The starting design was a 116-residue nanobody that lay across the strands of its target, a YwqK family antitoxin from Devosiaceae, using all three CDRs and part of its framework. All structures and binding effects described here came from calculation rather than experiment.

Target sequence: MKPDISGAPDGPFRQVFANGVTAAEGEVCGGRKTGHWRHYFKDGSLQAEGEYRDDAPDGPWIWNRADGGRLQEGTFVEGKQSGLWRRWHAGGALMDEGLYEAGRRVGVWRSFGPGGEPRAEKRYRASPQE

Starting nanobody: EVQLVESGGGQVETGGSLRLSCQASGSVSDIRVMAWFRQRPGKEREFVATIFVSDGAPTYGSSVKGRFTISRDNAKSTVYLQMNSLKPEDTAVYYCYATTKRRTSWGQGTQVTVSS

Modelled complex:
């Protein structure tokens, strides 16, 4: 869920669901997201968190499933996905993984079934060094 | 909860090297990622390097790639930042960062000063 920060003053920001539970919180500077941000499900559990710098995600981000299990992990560099990115099935088995460079998939991407069985492998352009 | 203590900061000449360390304590088995951020004078805090516990694969910010190396000692819940070819622009407070699935923790920071 994207928080509406238009017109928000500098400093701490919080948006709530209709039931009063925090939906998102973080810092705003100059109408832009900065610092550490957290997103929540309606039951108050953490959905996602990471850093923003000048309205762009910057550094590691994690996402959780509503049941508390792991959903996704990865890193942003200058607002773009970079490095190893992974997602998991609801039961905890790895769903897929692969590398990004500047927001584009590179190298080999692999996907797996809920029991860990291999499903697919797709090769994207090799790194610039290949 | 996880507590983080940085060490290894200090003053060094341009072109020099420093090695930072960050020791995690508390609920260390819950850590999913450890990272370094820095805040240069008058700037927002920015990403420097990340290492996920699950695979040890590092990722770097563009201004430090090729010069800095993050590594982790799995047995000690410690991460290191080897900083080579230091420039005055690297002068900053460097913060250790760790996330579990529930919480994010920051260290108090360690000052790195690179003189010309």
């Amino acid at each position: 869920m994207k928080p509406d920060i238009s017109g928000a003053p500098d400093g701490p920001f919080r948006q709530v669901f209709a039931n009063g539970v925090t939906a998102a919180e973080g810092e705003v500077c100059g109408g832009r997201k900065t610092g550490h941000w957290r997103h929540y499900f309606k039951d108050g559990s953490l959905q996602a968190e990471g850093e923003y710098r000048d309205d762009a995600p910057d550094g590691p981000w994690i996402w959780n499933r509503a049941d508390g299990g792991r959903l996704q992990e990865g890193t942003f560099v200058e607002g773009k996905q970079s490095g190893l990115w992974r997602r998991w099935h609801a039961g905890g088995a790895l769903m897929d993984e692969g590398l990004y460079e500047a927001g584009r998939r590179v190298g080999v991407w692999r996907s797996f079934g809920p029991g860990g069985e291999p499903r697919a492998e797709k090769r994207y352009r090799a790194s610039p060094q290949e | 909860e996880v507590q983080l203590v940085e060490s290894g900061g200090g003053q060094v000449e341009t072109g020099g090297s420093l090695r930072l360390s960050c020791q995690a304590s508390g609920s260390v088995s819950d850590i999913r990622v450890m990272a370094w951020f820095r805040q240069r004078p008058g700037k927002e805090r920015e990403f420097v390097a990340t290492i996920f516990v699950s695979d040890g694969a590092p990722t770097y910010g563009s201004s430090v790639k090729g010069r800095f190396t993050i590594s982790r000692d799995n047995a000690k819940s410690t991460v290191y930042l080897q900083m080579n070819s230091l420039k005055p622009e690297d002068t900053a407070v460097y913060y250790c960062y760790a996330t579990t699935k529930r919480r994010t923790s920051w260290g108090q920071g360690t000052q790195v000063t690179v003189s010309s």

Residues are numbered sequentially along each chain, not by an antibody scheme. The target's Pro60 was surrounded by the binder's Val33, Ala35, Phe37, Phe47, Thr50, Phe52 and Tyr97. Nearby, the binder's Arg32 and Asp55 formed salt bridges with the target's Glu73 and Arg86, respectively. This design was the first baseline, the best so far, on which mutants were built and against which they were judged.

With R32M/T104Q included, the binder was predicted to fall far below the baseline. In CDR1, methionine kept Arg32's contact with the target's Ile62 and Arg70 but gave up the salt bridge to Glu73 and the hydrogen bond to Asn64. In CDR3, Gln104 bonded to the target's Arg38 instead of His36 and Glu49. Either change could have been costly.

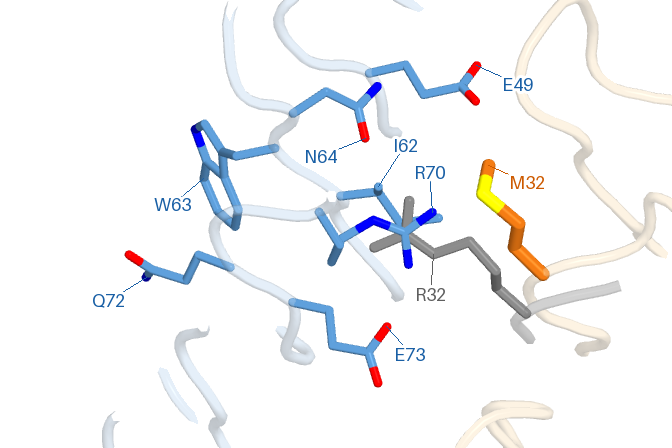
R32M near the target's Ile62, Arg70 and Glu73, with the old side chain gray, the new one orange and target residues blue. In every panel, a dashed line is a polar contact in that particular model; the text follows the consensus of the predictions, so the two can differ.

F52L/Y97F/T104S was a heavy loser for predicted binding. In CDR2, Phe52 had covered the target's Pro60, Glu73 and Gly74, whereas leucine met only Leu84. Both CDR3 swaps lost touch with the target's His36. Smaller side chains probably left this face less well covered.

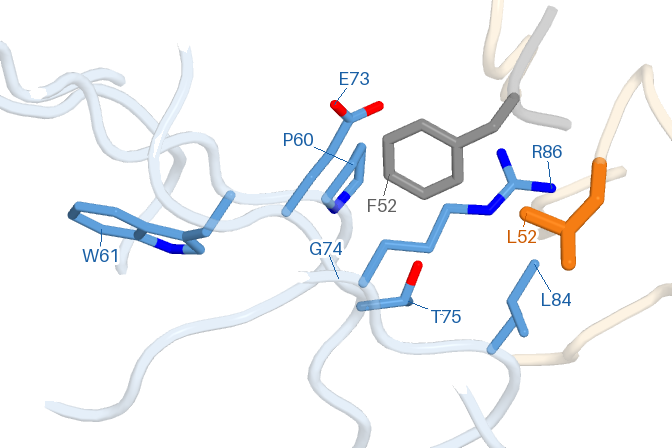
F52L with the target's Pro60, Glu73, Gly74 and Leu84.

The mutant T59W/R103H gave a loss in predicted affinity. In CDR2, Trp59 kept threonine's contacts with the target's Thr75 and Ser82, reached Gly83 and hydrogen-bonded to Ser82, while CDR3 position 103 still only grazed Glu49. These contacts did not explain the loss.

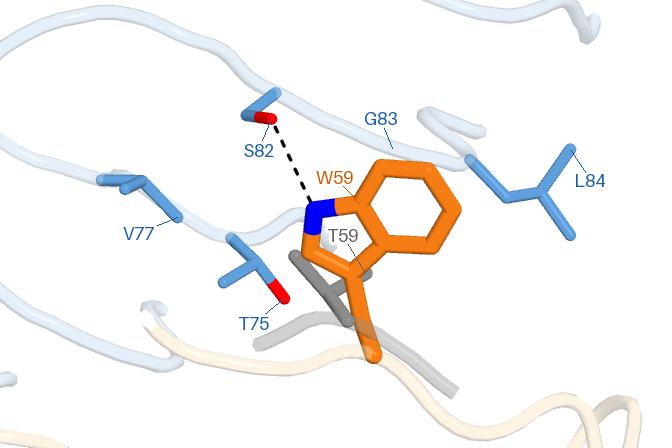
T59W beside the target's Thr75, Ser82 and Gly83.

Carrying F52Y/T99L, the binder was expected to track the baseline closely. Tyr52 retained phenylalanine's contacts, and its hydroxyl allowed hydrogen bonding to the target backbone at Trp61 and Gly74. In CDR3, Leu99 lay against the target's Glu49 and Ile62 as threonine had, but the binder's Thr104 lost its bond to Glu49. Gains and losses may have cancelled, and neither swap was kept.

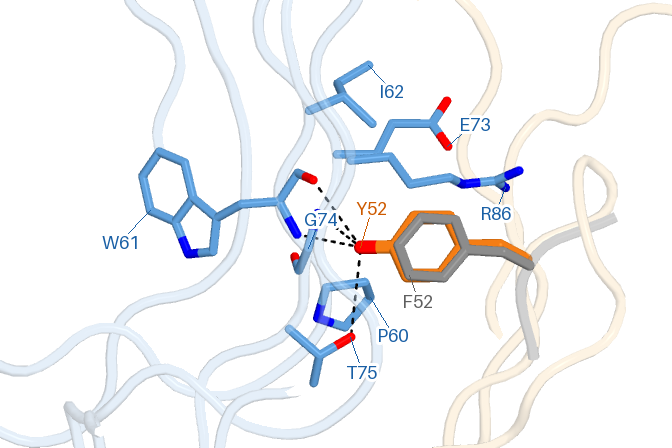
F52Y with the target's Pro60, Trp61, Glu73 and Gly74.

F52Y/T104V counted strongly against predicted binding. The pose shifted, and Tyr52 left the target's Pro60 to bond with the backbone of Leu84. Val104, having no hydroxyl, touched the target's His36 and Glu49 without threonine's hydrogen bonds, and the binder's Arg32 parted from Ile62 and Asn64.

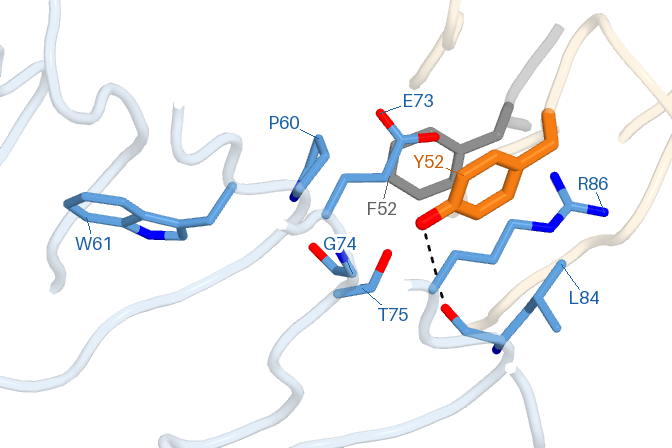
F52Y with the target's Pro60, Gly74 and Leu84.

For F52H/S54Q, predicted affinity fell steeply. No reliable pose emerged, so the cause was uncertain. The swaps replaced CDR2's ring over the target's Pro60 with a smaller, polar one and lengthened the residue that had hydrogen-bonded to Arg86.

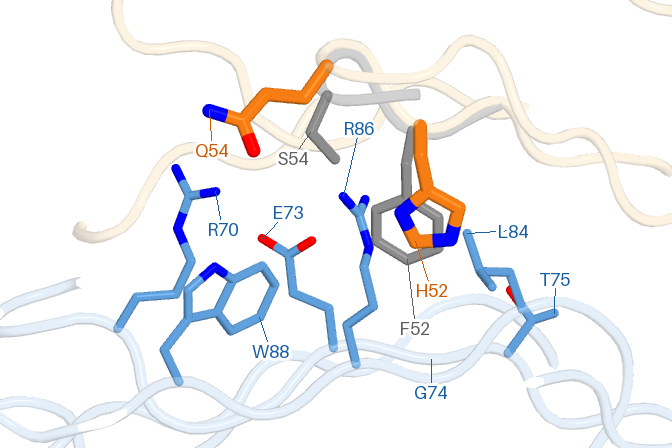
F52H/S54Q laid onto the baseline pose near the target's Glu73, Gly74 and Arg86.

With V33F/F52Y/T104V, the binder was predicted to outbind the baseline. In CDR1, Val33 had touched only the target's Pro60, but Phe33 also covered Glu73 and Gly74, the patch formerly held by Phe52. Tyr52 lay against the target's Glu73, Leu84 and Arg86, with backbone hydrogen bonds to Glu73 and Leu84, while Val104 again met His36 and Glu49. Only V33F separated this mutant from F52Y/T104V, suggesting that the new ring filled space that Tyr52 had vacated. All three swaps entered the baseline.

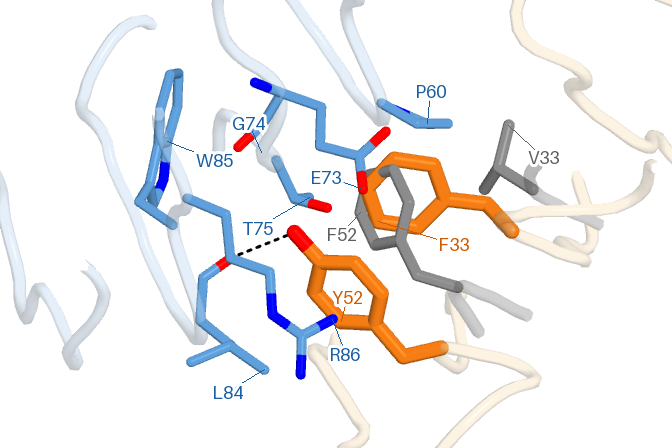
V33F and F52Y with the target's Pro60, Glu73, Gly74, Leu84 and Arg86.

T59N/Y97G/T100E was a marked loser for modelled binding, and the complex could not be placed with confidence. Glycine removed the CDR3 ring that had rested on the target's Glu51 and Pro60, a plausible cause. However, Thr59's contact with the target's Thr75 and Ser82 was also at stake, and Glu100 added charge near Ile62.

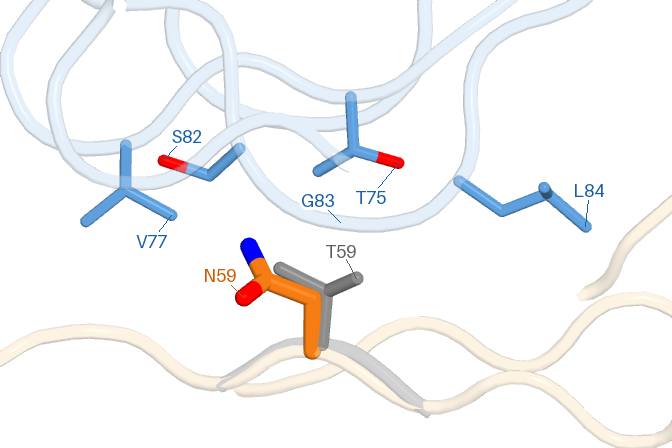
T59N laid onto the baseline pose beside the target's Thr75 and Ser82.

The mutant R32D/D55Q/K101S left predicted affinity about level and was not kept. Arg32 had paired with the target's Glu73 while sitting near the like-charged Arg70, and aspartate reversed that arrangement, so the site seemed to accept either charge. Gln55 lost the bridge to the target's Arg86, but the binder's Ser54 regained a hydrogen bond there. Position 101 remained peripheral.

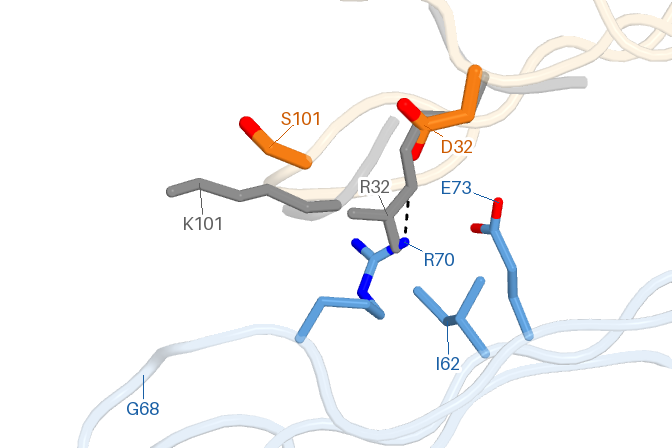
R32D/K101S near the target's Gly68, Arg70 and Glu73.

With R32W/S54D/T99F, the binder was expected to trail the baseline badly. Asp54 gained a salt bridge to the target's Arg86 and Phe99 added contact with Glu49, but Trp32 forfeited the bridge to Glu73. The binder's Phe33 and Tyr52 also lost contact with Glu73 and Leu84, respectively, so the added bulk may have unsettled both rings.

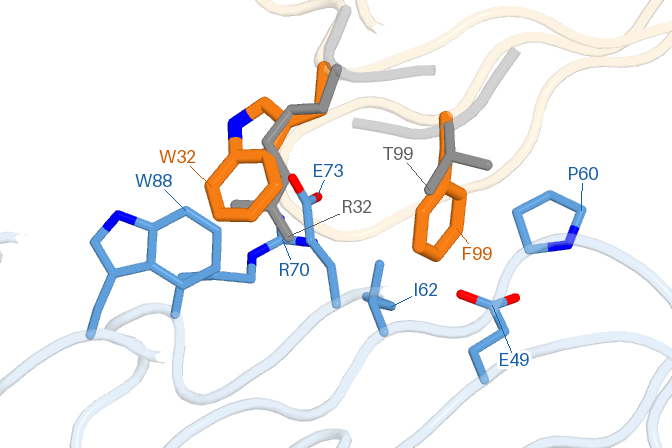
R32W/T99F with the target's Glu49, Ile62, Arg70 and Glu73.

T50D/T59D was severely unfavorable for predicted binding and yielded no dependable pose. Both CDR2 threonines had rested against the target's Thr75. Burying carboxylates against this uncharged patch would probably have cost hydration without supplying a positive partner.

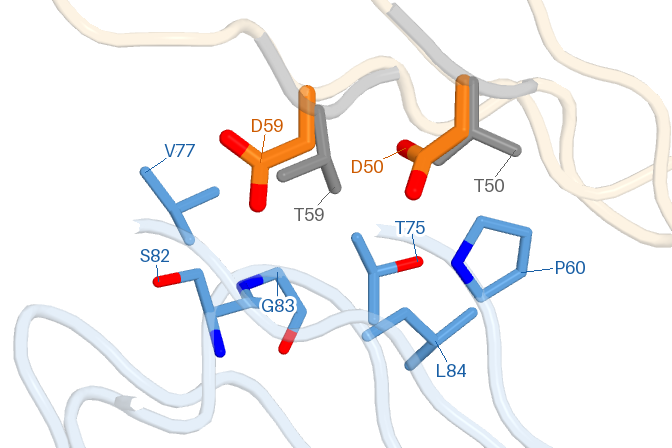
T50D/T59D laid onto the baseline pose near the target's Thr75 and Ser82.

R32G/T50R/Y97N brought a large drop in predicted affinity, again without a trustworthy pose. It removed the side chain paired with the target's Glu73, put a long, charged residue by Thr75 and took the ring off Glu51 and Pro60. These effects could not be separated.

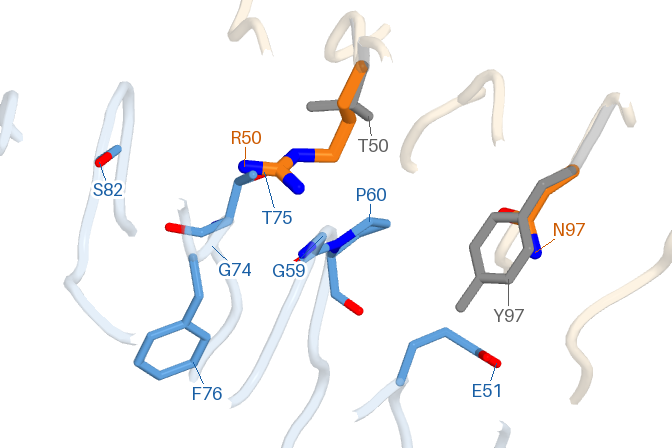
T50R/Y97N laid onto the baseline pose near the target's Glu51, Pro60 and Thr75.

Bearing T50V/Y97W, the binder was predicted to underperform the baseline. Val50 kept threonine's contact with the target's Thr75 and added Pro60, while Trp97 held Pro60 but lost Glu51. Tyrosine may have fitted there better than the broader indole, though neither swap was tested alone.

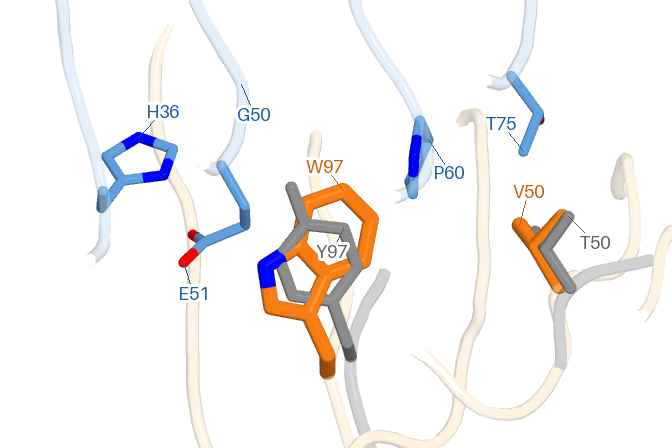
T50V/Y97W with the target's Glu51, Pro60 and Thr75.

R32L/F33V/Y52F was a substantial loser for computed binding. Val33 reached only the target's Pro60, and Phe52 returned to Pro60, Glu73 and Gly74, abandoning Leu84 and Arg86. Leu32 touched the target's Ile62 but could not pair with Glu73. Losing both the two-ring arrangement and that salt bridge probably mattered.

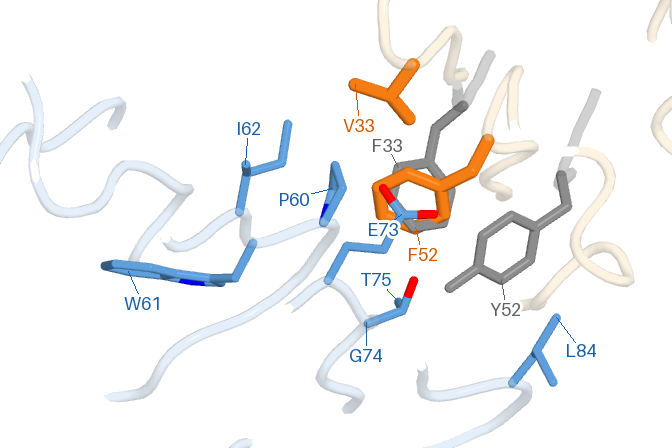
F33V/Y52F with the target's Pro60, Glu73, Gly74 and Leu84.

For F33L/K101R/R103L, predicted affinity declined sharply. Leu33 retained only Pro60 of the target patch that phenylalanine had covered, and the two CDR3 positions went from glancing contact to nothing stable. The pose moved and the binder's Arg32 lost its bridge to Glu73, consistent with the ring at 33 acting as an anchor.

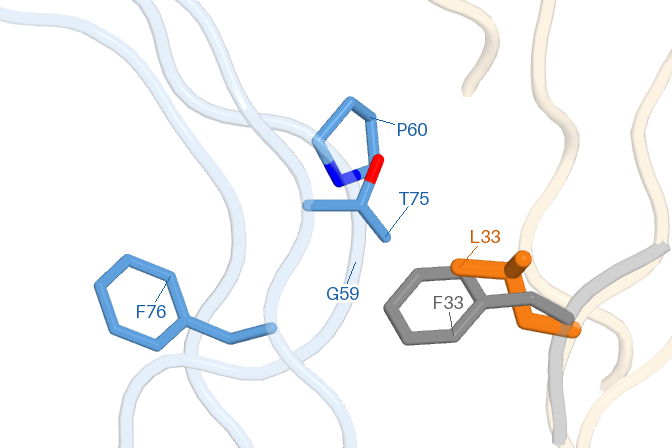
F33L near the target's Pro60 and Thr75, with the old binder laid onto the new pose.

With T99L/T100S, the binder was expected to outperform the baseline. Thr99 had touched the target's Ile62, whereas Leu99 lay against Glu49 and Pro60, and position 100 stayed marginal. The binder's Phe33 now reached Ile62, Tyr97 hydrogen-bonded to Glu51 and the backbone of Arg102 bonded to Arg38, although Arg45 lost its bridge to Glu51. T99L had earlier been part of a neutral mutant, so the benefit may have depended on Phe33 or Ser100. Both swaps were carried forward.

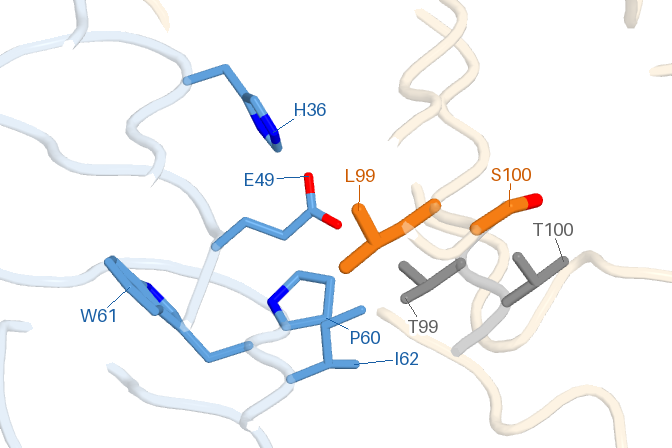
T99L/T100S with the target's Glu49, Pro60 and Ile62.

D55S/R102M was a winner for predicted binding. In CDR3, Met102 kept the backbone hydrogen bonds to the target's Arg38 and Glu49, and extended side-chain contact from Leu46 to Arg38 and Tyr40. A flexible, uncharged chain plausibly suited that setting better than a second arginine. Ser55 gave up the bridge to the target's Arg86, which the binder's Ser54 and Tyr52 now engaged, and Tyr52 traded its bonds to the target backbone for one to the Glu73 side chain. Both swaps joined the baseline, with their separate contributions unknown.

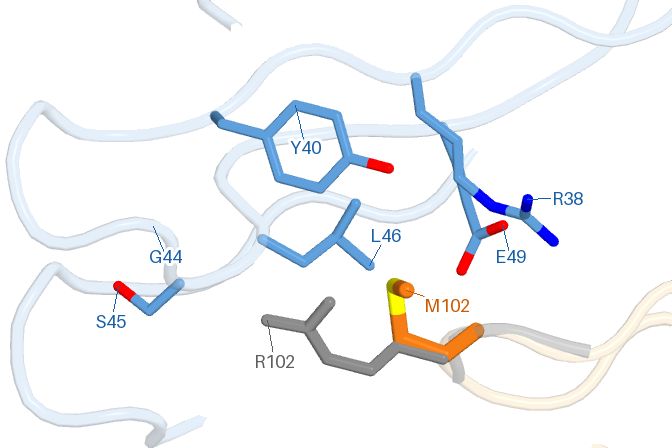
R102M with the target's Arg38, Tyr40, Leu46 and Glu49.

The mutant F33N/T59L/S100M lowered predicted affinity. Leu59 added the target's Val77 to its contacts and Met100 stayed peripheral, but Asn33 merely brushed Pro60, where phenylalanine had also covered Ile62, Glu73 and Gly74. The binder's Tyr52 lost its hold on Glu73 and Arg86 as well. Removal of the ring was the likeliest cause.

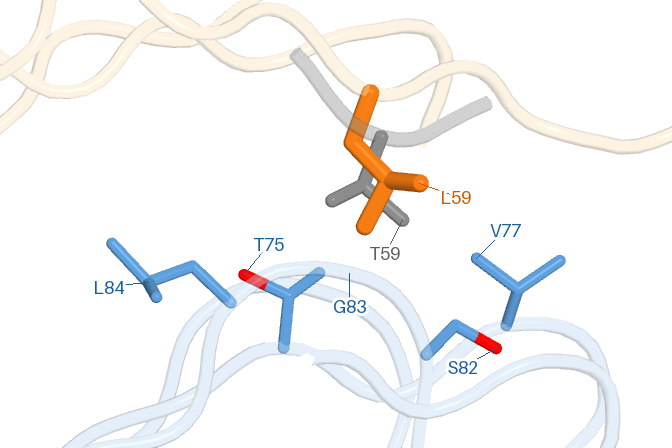
T59L beside the target's Thr75, Val77, Ser82 and Gly83.

The best design overall therefore carried V33F/F52Y/D55S/T99L/T100S/R102M/T104V. It was predicted to bind far better than the start, with a confidently modelled interface.

Final nanobody: EVQLVESGGGQVETGGSLRLSCQASGSVSDIRFMAWFRQRPGKEREFVATIYVSSGAPTYGSSVKGRFTISRDNAKSTVYLQMNSLKPEDTAVYYCYALSKMRVSWGQGTQVTVSS

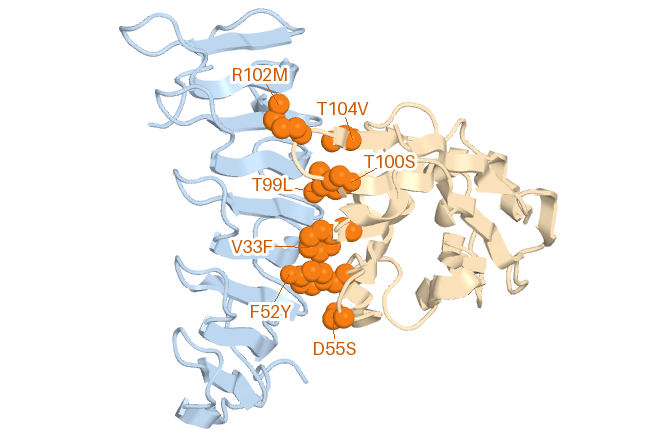
The whole final complex, with the target pale blue, the binder pale orange and side chains that differ from the start as orange spheres.

Taken together, the predictions favored broad coverage of the target's strands around Pro60. On the binder, that meant phenylalanine at 33 over Pro60, Ile62, Glu73 and Gly74, together with tyrosine at 52 reaching Leu84 and Arg86. Tyr97 and Leu99 covered the side of Pro60 toward Glu51 and Glu49, supported by the framework's Phe37 and Phe47. Methionine at 102 suited the target's Arg38, Tyr40 and Leu46, and small, uncharged threonines at 50 and 59 suited Thr75. A charge at binder position 32 appeared useful beside the target's Arg70 and Glu73, whereas the salt bridge from 55 was dispensable with Ser54 bonding to Arg86.

The predictions disfavored mutants that shrank the rings at 33, 52 or 97, placed charge at 50 or 59, or left 32 uncharged, although each such swap came with others. They also favored judging neighboring positions together, since Tyr52 and Val104 fared poorly with valine at 33 and well with phenylalanine there.